# Designing a minibinder against a Dechloromonas STAS domain

A binder for this site must pair with an exposed strand edge while also covering neighbouring helices, where greasy side chains lie among polar and charged ones. The target is a STAS domain-containing protein from Dechloromonas, possibly just one domain of it.

Target sequence: MGQIKQHAADTGDQRFDVDLSGVTSLDSAALGMLLILHDSQQAKGKPVALRNCSKAAKENLYLANLQKHFSID

Starting design, a 75-residue minibinder: STITISFNELYERVKKKNPKVFTDPEYQKKVLDAMLILQGGRPKISEETYKKVIKPAKNIRKSLEEILEEFKKEQ

Modelled complex:
Amino acid sequence: MGQIKQHAADTGDQRFDVDLSGVTSLDSAALGMLLILHDSQQAKGKPVALRNCSKAAKENLYLANLQKHFSID
Amino acid sequence: STITISFNELYERVKKKNPKVFTDPEYQKKVLDAMLILQGGRPKISEETYKKVIKPAKNIRKSLEEILEEFKKEQ
Repeated sequence: MGQIKQHAADTGDQRFDVDLSGVTSLDSAALGMLLILHDSQQAKGKPVALRNCSKAAKENLYLANLQKHFSID
Repeated sequence: STITISFNELYERVKKKNPKVFTDPEYQKKVLDAMLILQGGRPKISEETYKKVIKPAKNIRKSLEEILEEFKKEQ
């Protein structure tokens, strides 16, 4: 327990959330990028969350059938 | 621990490393199609076709992994 070295980065347990605040639409490049991000992090056993998705961004994900890959708020 | 990344910042950094994909709609479609195919398993296609469809996606994956490491260091 105690304190570990607080200046050392912990790169082994980190997972990523993506903040979509202000994003009003997702084009094909954006959808492809998010899918590739999911694929990369899934290979490491790490879920990706999409945060603050607008209704329109959620609709883009659903129409491409990508919503099942993410934790979406 | 969790790192929160702005979508717009991530998109712009990936776009800077992969401008063709983000400025040419035909490449955008190829990348998305390739990733959707890969989710259903690797298709039986020629090596030449595979390179045309998959290589842009692999370049984006490499860029994403580099950028994620940058974000870890920026905390």

All structures and outcomes here are computed, with each effect reflecting how a model rates the predicted interface, and nothing is measured. Every candidate adds mutations to the baseline, the best binder design so far.

## The strand and the helices around it

Problem: What does F7→I + R61→H + L68→M do to the starting design?

Solution: It is predicted to impair binding severely, and no reliable pose emerges. In the baseline, F7 of binder helix 1 nestles among target V18, L20, V23, L26, A30, M33 and L34. On binder helix 4, R61 forms a salt bridge with target D39, and L68 lies against target F16 and L37. Any of the mutations could contribute.

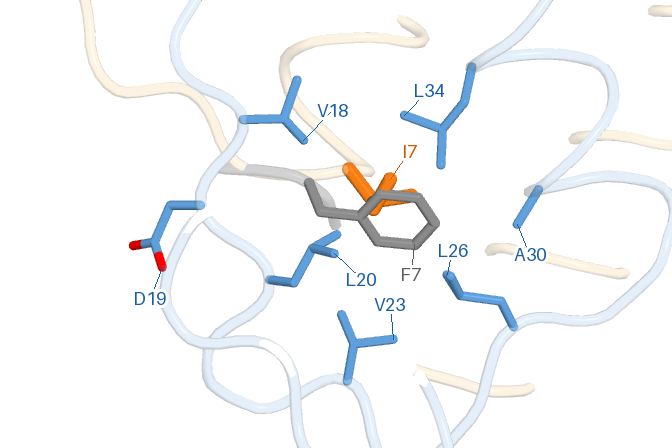
F7→I beside target V18, L20, V23 and L26, with the old side chain gray, the new one orange and target residues blue. Each close-up shows one of several predicted models, with close polar atoms joined by dashes; the text goes by what most predictions agree on, which may be fewer bonds.

Problem: How does I5→T + I60→V fare?

Solution: This candidate is a poorer predicted binder. In the binder's strand, T5 keeps the backbone hydrogen bonds to target D17 and D19 but rests on target V18 instead of F16. On helix 4, V60 still reaches target I36. Since strand pairing survives, reduced hydrophobic cover is a plausible cause.

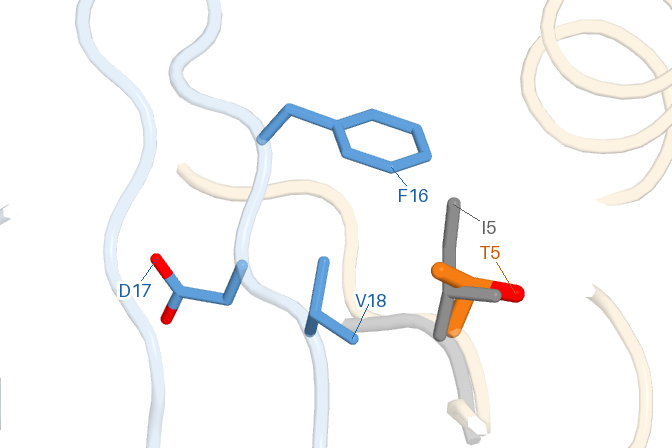
I5→T with target F16, D17 and V18.

Problem: What follows from Y11→I + V14→L + R61→F?

Solution: Binding is predicted to be impaired. On helix 1, I11 lacks the hydroxyl that bonded to target D27, while L14 preserves the contact with target M33. F61 lies against target D39 but cannot pair with its charge. Binder F7, L10 and L64 also slip off target M33, so both polar and packing losses may matter.

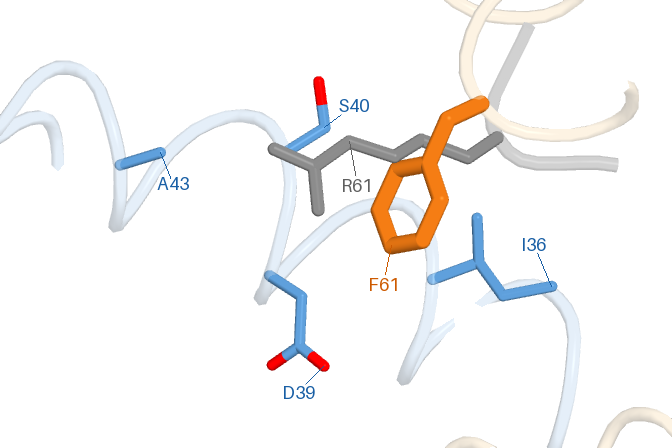
R61→F near target I36, D39 and S40.

Problem: How does V21→A + L68→V + Q75→P compare?

Solution: It gives a poorer predicted binder. Binder position 21 only grazes target A29 either way, and position 75 has no lasting contact. The clearest loss is at binder position 68, where the shorter valine keeps target F16 but misses L37, suggesting that reach matters.

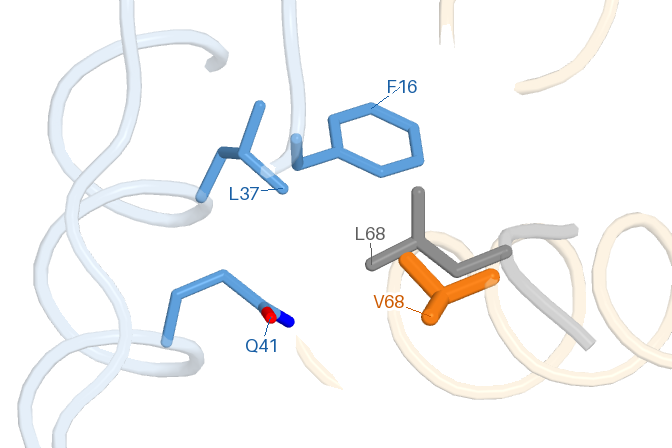
L68→V with target F16, L37 and Q41.

## Facing the target's central helix

Problem: What is the effect of L32→T + L64→N?

Solution: The candidate is a far poorer predicted binder, with no dependable pose. Binder L32, on helix 3, only skims the target, whereas L64, on helix 4, sits against target M33, I36 and L37. A polar amide in that greasy patch is the likelier cause, because it would give up water without finding partners.

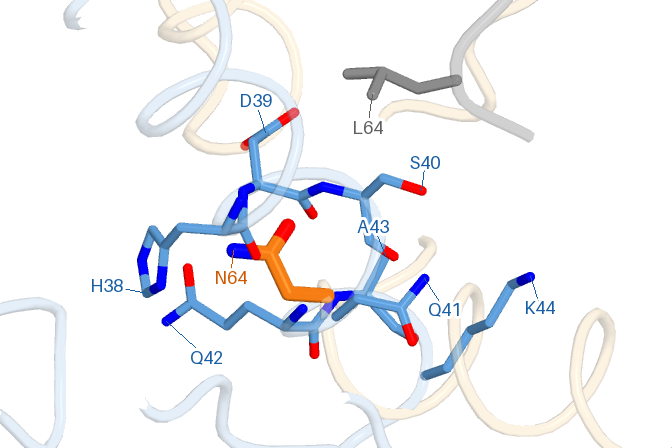
L64→N laid onto the baseline pose, with target residues H38 through K44.

Problem: And M35→L + R61→I + L64→K?

Solution: These mutations are predicted to impair binding greatly, and the binder cannot be placed with confidence. Helix 3's M35 normally covers target L35, I36 and D39. Isoleucine at 61 cannot form the salt bridge, and lysine at 64 would bring charge into the hydrophobic patch. Their shares cannot be separated.

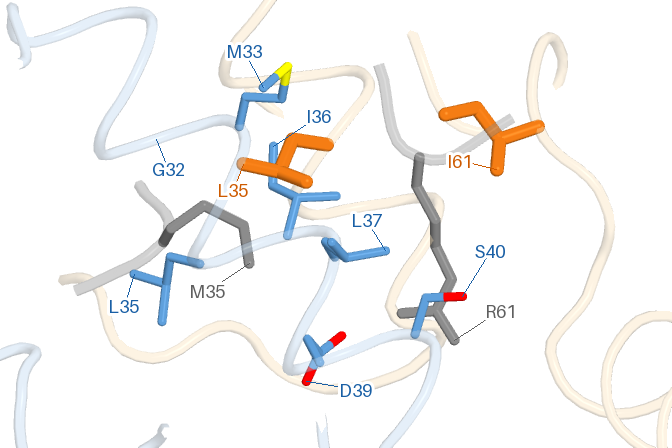
M35→L and R61→I laid onto the baseline pose, near target L35, I36 and D39.

Problem: Where does T2→I + M35→F + I60→D lead?

Solution: It leads to a poorer predicted binder. In the strand, I2 still lies against target R15 and D17 but loses the hydrogen bond to R15. Binder F35 no longer packs against target I36, and D60 hardly reaches it. Uncovering that hydrophobic residue may be part of the cost.

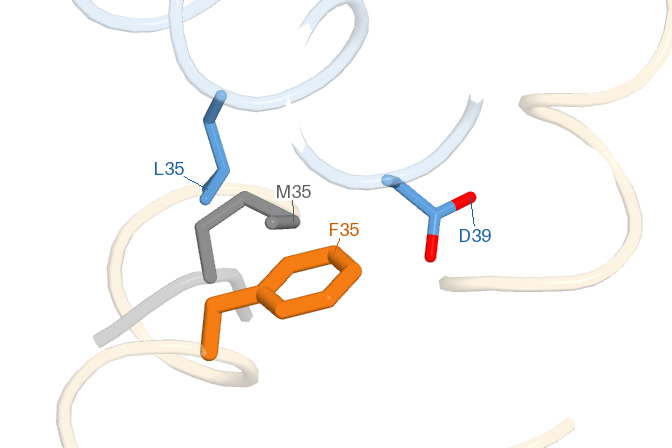
M35→F beside target L35 and D39, with the old binder laid onto the new pose.

## The pocket and the rim

Problem: What happens with F7→I + L32→I + K72→D?

Solution: The combination is predicted to impair binding. Binder I7 retains target V18, L20 and V23 but loses L26, A30, M33 and L34, suggesting that it underfills the pocket. Binder I32 picks up target S28, while D72 leaves target F16. A pose survives here, so F7→I alone probably does not explain the first candidate's larger drop.

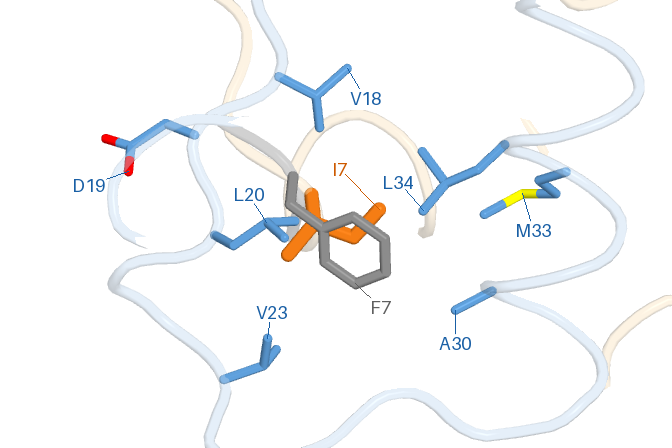
F7→I among target V18, L20, V23, A30, M33 and L34.

Problem: How does F22→L + L32→V + E65→F perform?

Solution: It is a poorer predicted binder than the baseline. On helix 2, L22 has only a glancing contact with target A29, which the ring had covered. Binder V32 gains target S28, but F65 cannot make glutamate's hydrogen bond to target S40. Binder K72 also sits near target K44, a possible repulsion.

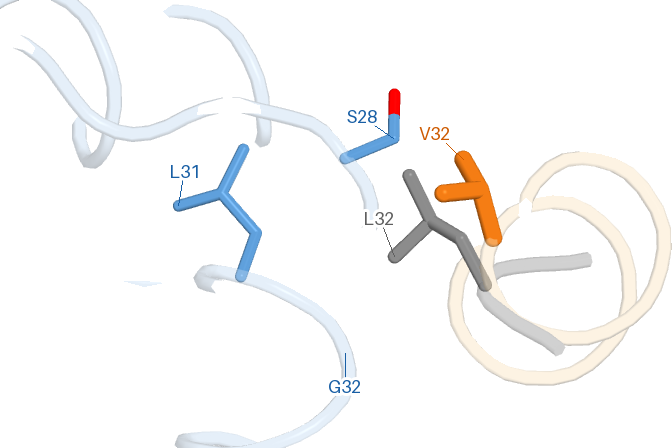
L32→V with target S28, L31 and G32.

Problem: What comes of T4→I + G41→L + A57→I?

Solution: This candidate is a better predicted binder and becomes the baseline. Binder I4, in the strand, now rests on target R51, and L41, in a loop, reaches target K68. Arginine and lysine have long carbon stems that can suit hydrophobic neighbours. Binder I57 merely brushes target I36, as alanine did. The added rim packing may explain the gain, though no mutation is tested alone.

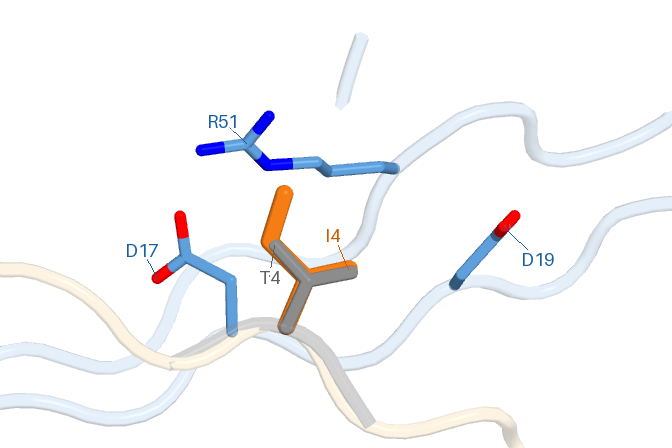
T4→I beside target D17, D19 and R51.

Problem: What does I3→A + F7→P do to this baseline?

Solution: It is predicted to impair binding sharply. Binder A3 retains isoleucine's target partners. Proline, however, has no backbone NH, and P7 loses the hydrogen bond to target D19 along with most of the pocket. Binder Y11 also lets go of target D27. Position 7 therefore looks the likelier source.

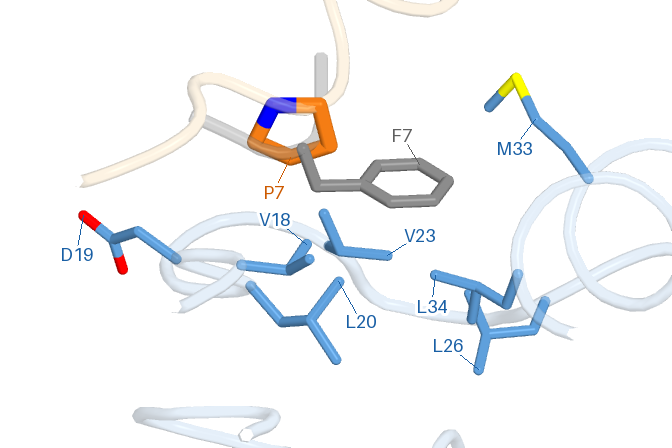
F7→P near target V18, D19, L20 and L34.

Problem: What about I4→H + F7→T + R61→Q?

Solution: The result is a much poorer predicted binder. Binder H4 trades target R51 for D17, and neutral Q61 loses the salt bridge to target D39. Binder T7 adds a hydrogen bond to the target D19 backbone, but packs against only L20 and V23. The extra bond seems too little to offset these losses.

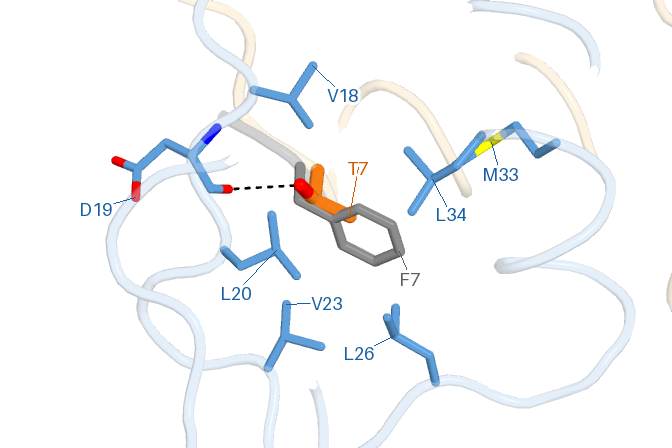
F7→T with target D19, L20, V23 and L26.

## Along binder helices 3 and 4 and the strand's tip

Problem: What is the outcome of K52→E + P56→I?

Solution: The pair is predicted to improve binding and joins the baseline. Neither helix 4 position holds a steady target contact before or after, so direct contacts do not explain it. Replacing proline may regularize the helix and shift its neighbours. Binder V31 gains target S28, and binder M35 moves from target I36 to L31 and G32, while binder Y11 and Q28 leave target A29.

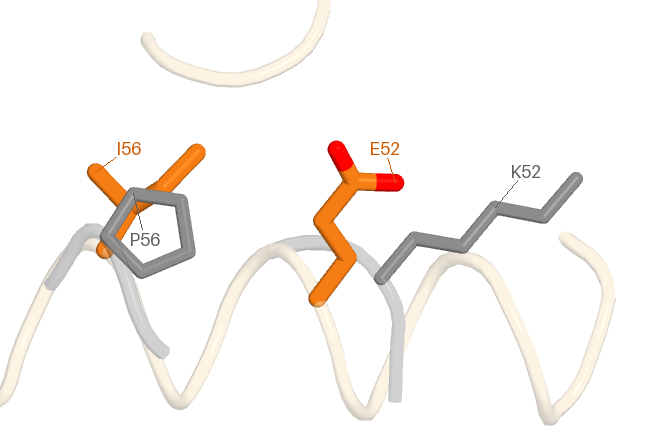
K52→E and P56→I, with no target residue close enough to be drawn.

Problem: How does E65→Q + L68→N fare?

Solution: It makes a poorer predicted binder. Binder Q65 loses the hydrogen bond to target S40, perhaps because an amide accepts it less well than a carboxylate. Polar N68 scarcely meets target F16, and binder K72 loses that ring too.

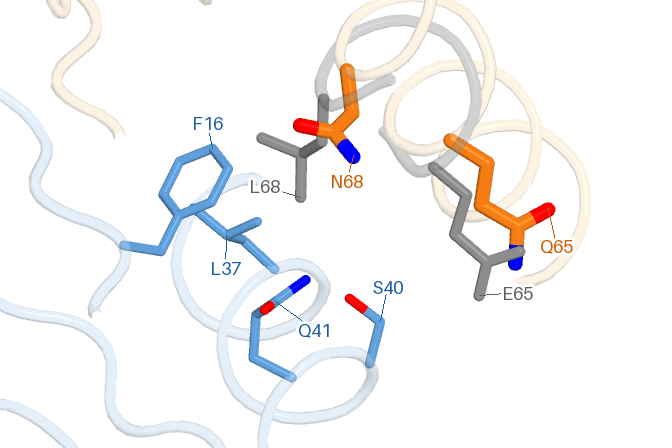
L68→N and E65→Q near target F16, L37 and S40.

Problem: What does Q28→R + L38→T change?

Solution: Predicted binding stays about level, and the baseline is kept. On helix 3, position 28 only skims target S28 with either side chain. Binder T38 gives up target I36 but keeps L35 and D39, apparently a tolerable loss.

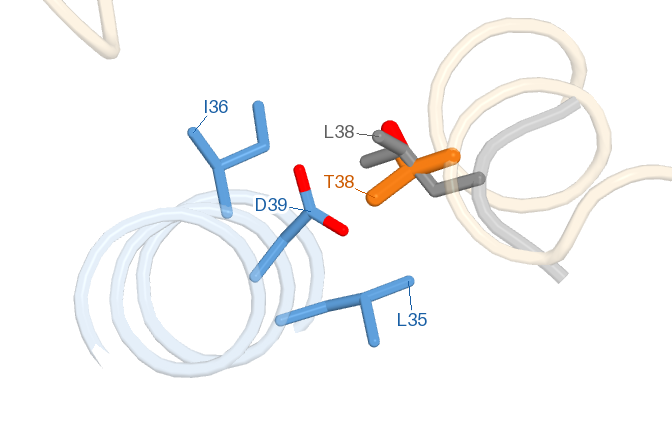
L38→T with target L35, I36 and D39.

Problem: And S1→A + L32→A?

Solution: Predicted binding is essentially unchanged, so the baseline stands. Binder position 1 bonds to target R15 through its backbone, which alanine does equally well. Binder A32 gives up only a marginal contact with target S28, and V31 also leaves that serine at no evident cost.

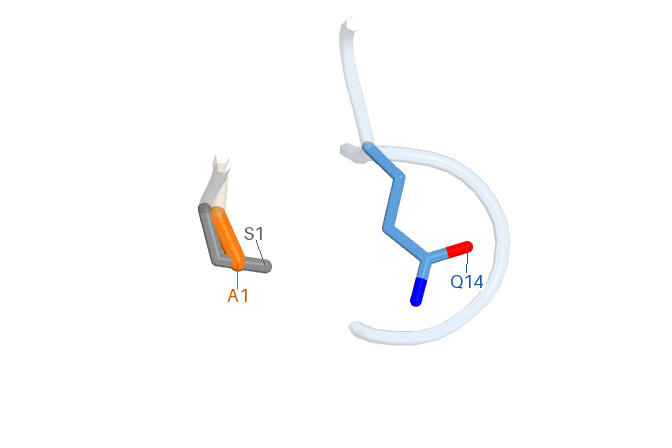
S1→A beside target Q14.

## What the target wants

The best design carries T4→I + G41→L + K52→E + P56→I + A57→I. It is a far better predicted binder than the start, with a confidently modelled interface.

Final sequence: STIIISFNELYERVKKKNPKVFTDPEYQKKVLDAMLILQGLRPKISEETYKEVIKIIKNIRKSLEEILEEFKKEQ

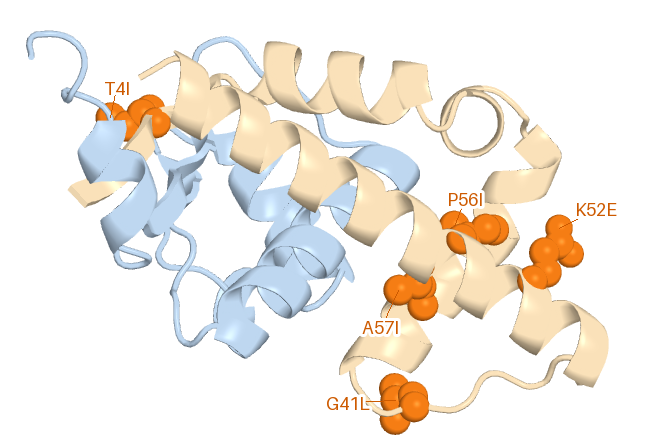
The final complex, with the target pale blue, the binder pale orange and side chains that differ from the start as orange spheres.

Because mutations come in groups, preferences at single positions are inferences. The predictions favor a binder strand paired with target R15, D17 and D19, with isoleucines at binder positions 3 and 5 against target F16. They favor the aromatic ring of binder F7 in the pocket between target V18 and L34, and hydrophobic binder I60, L64 and L68 over target I36, L37 and F16. Around this core, they favor binder Y11 bonded to target D27, R61 paired with target D39, and E65 bonded to target S40.

Hydrophobic residues at the rim and a proline-free position 56 accompany the predicted gains, while binder positions 1, 28, 32 and 38 appear tolerant. The changes to avoid are smaller side chains at binder position 7, polar or charged ones at 60, 64 and 68, and loss of the charge at 61 or 65.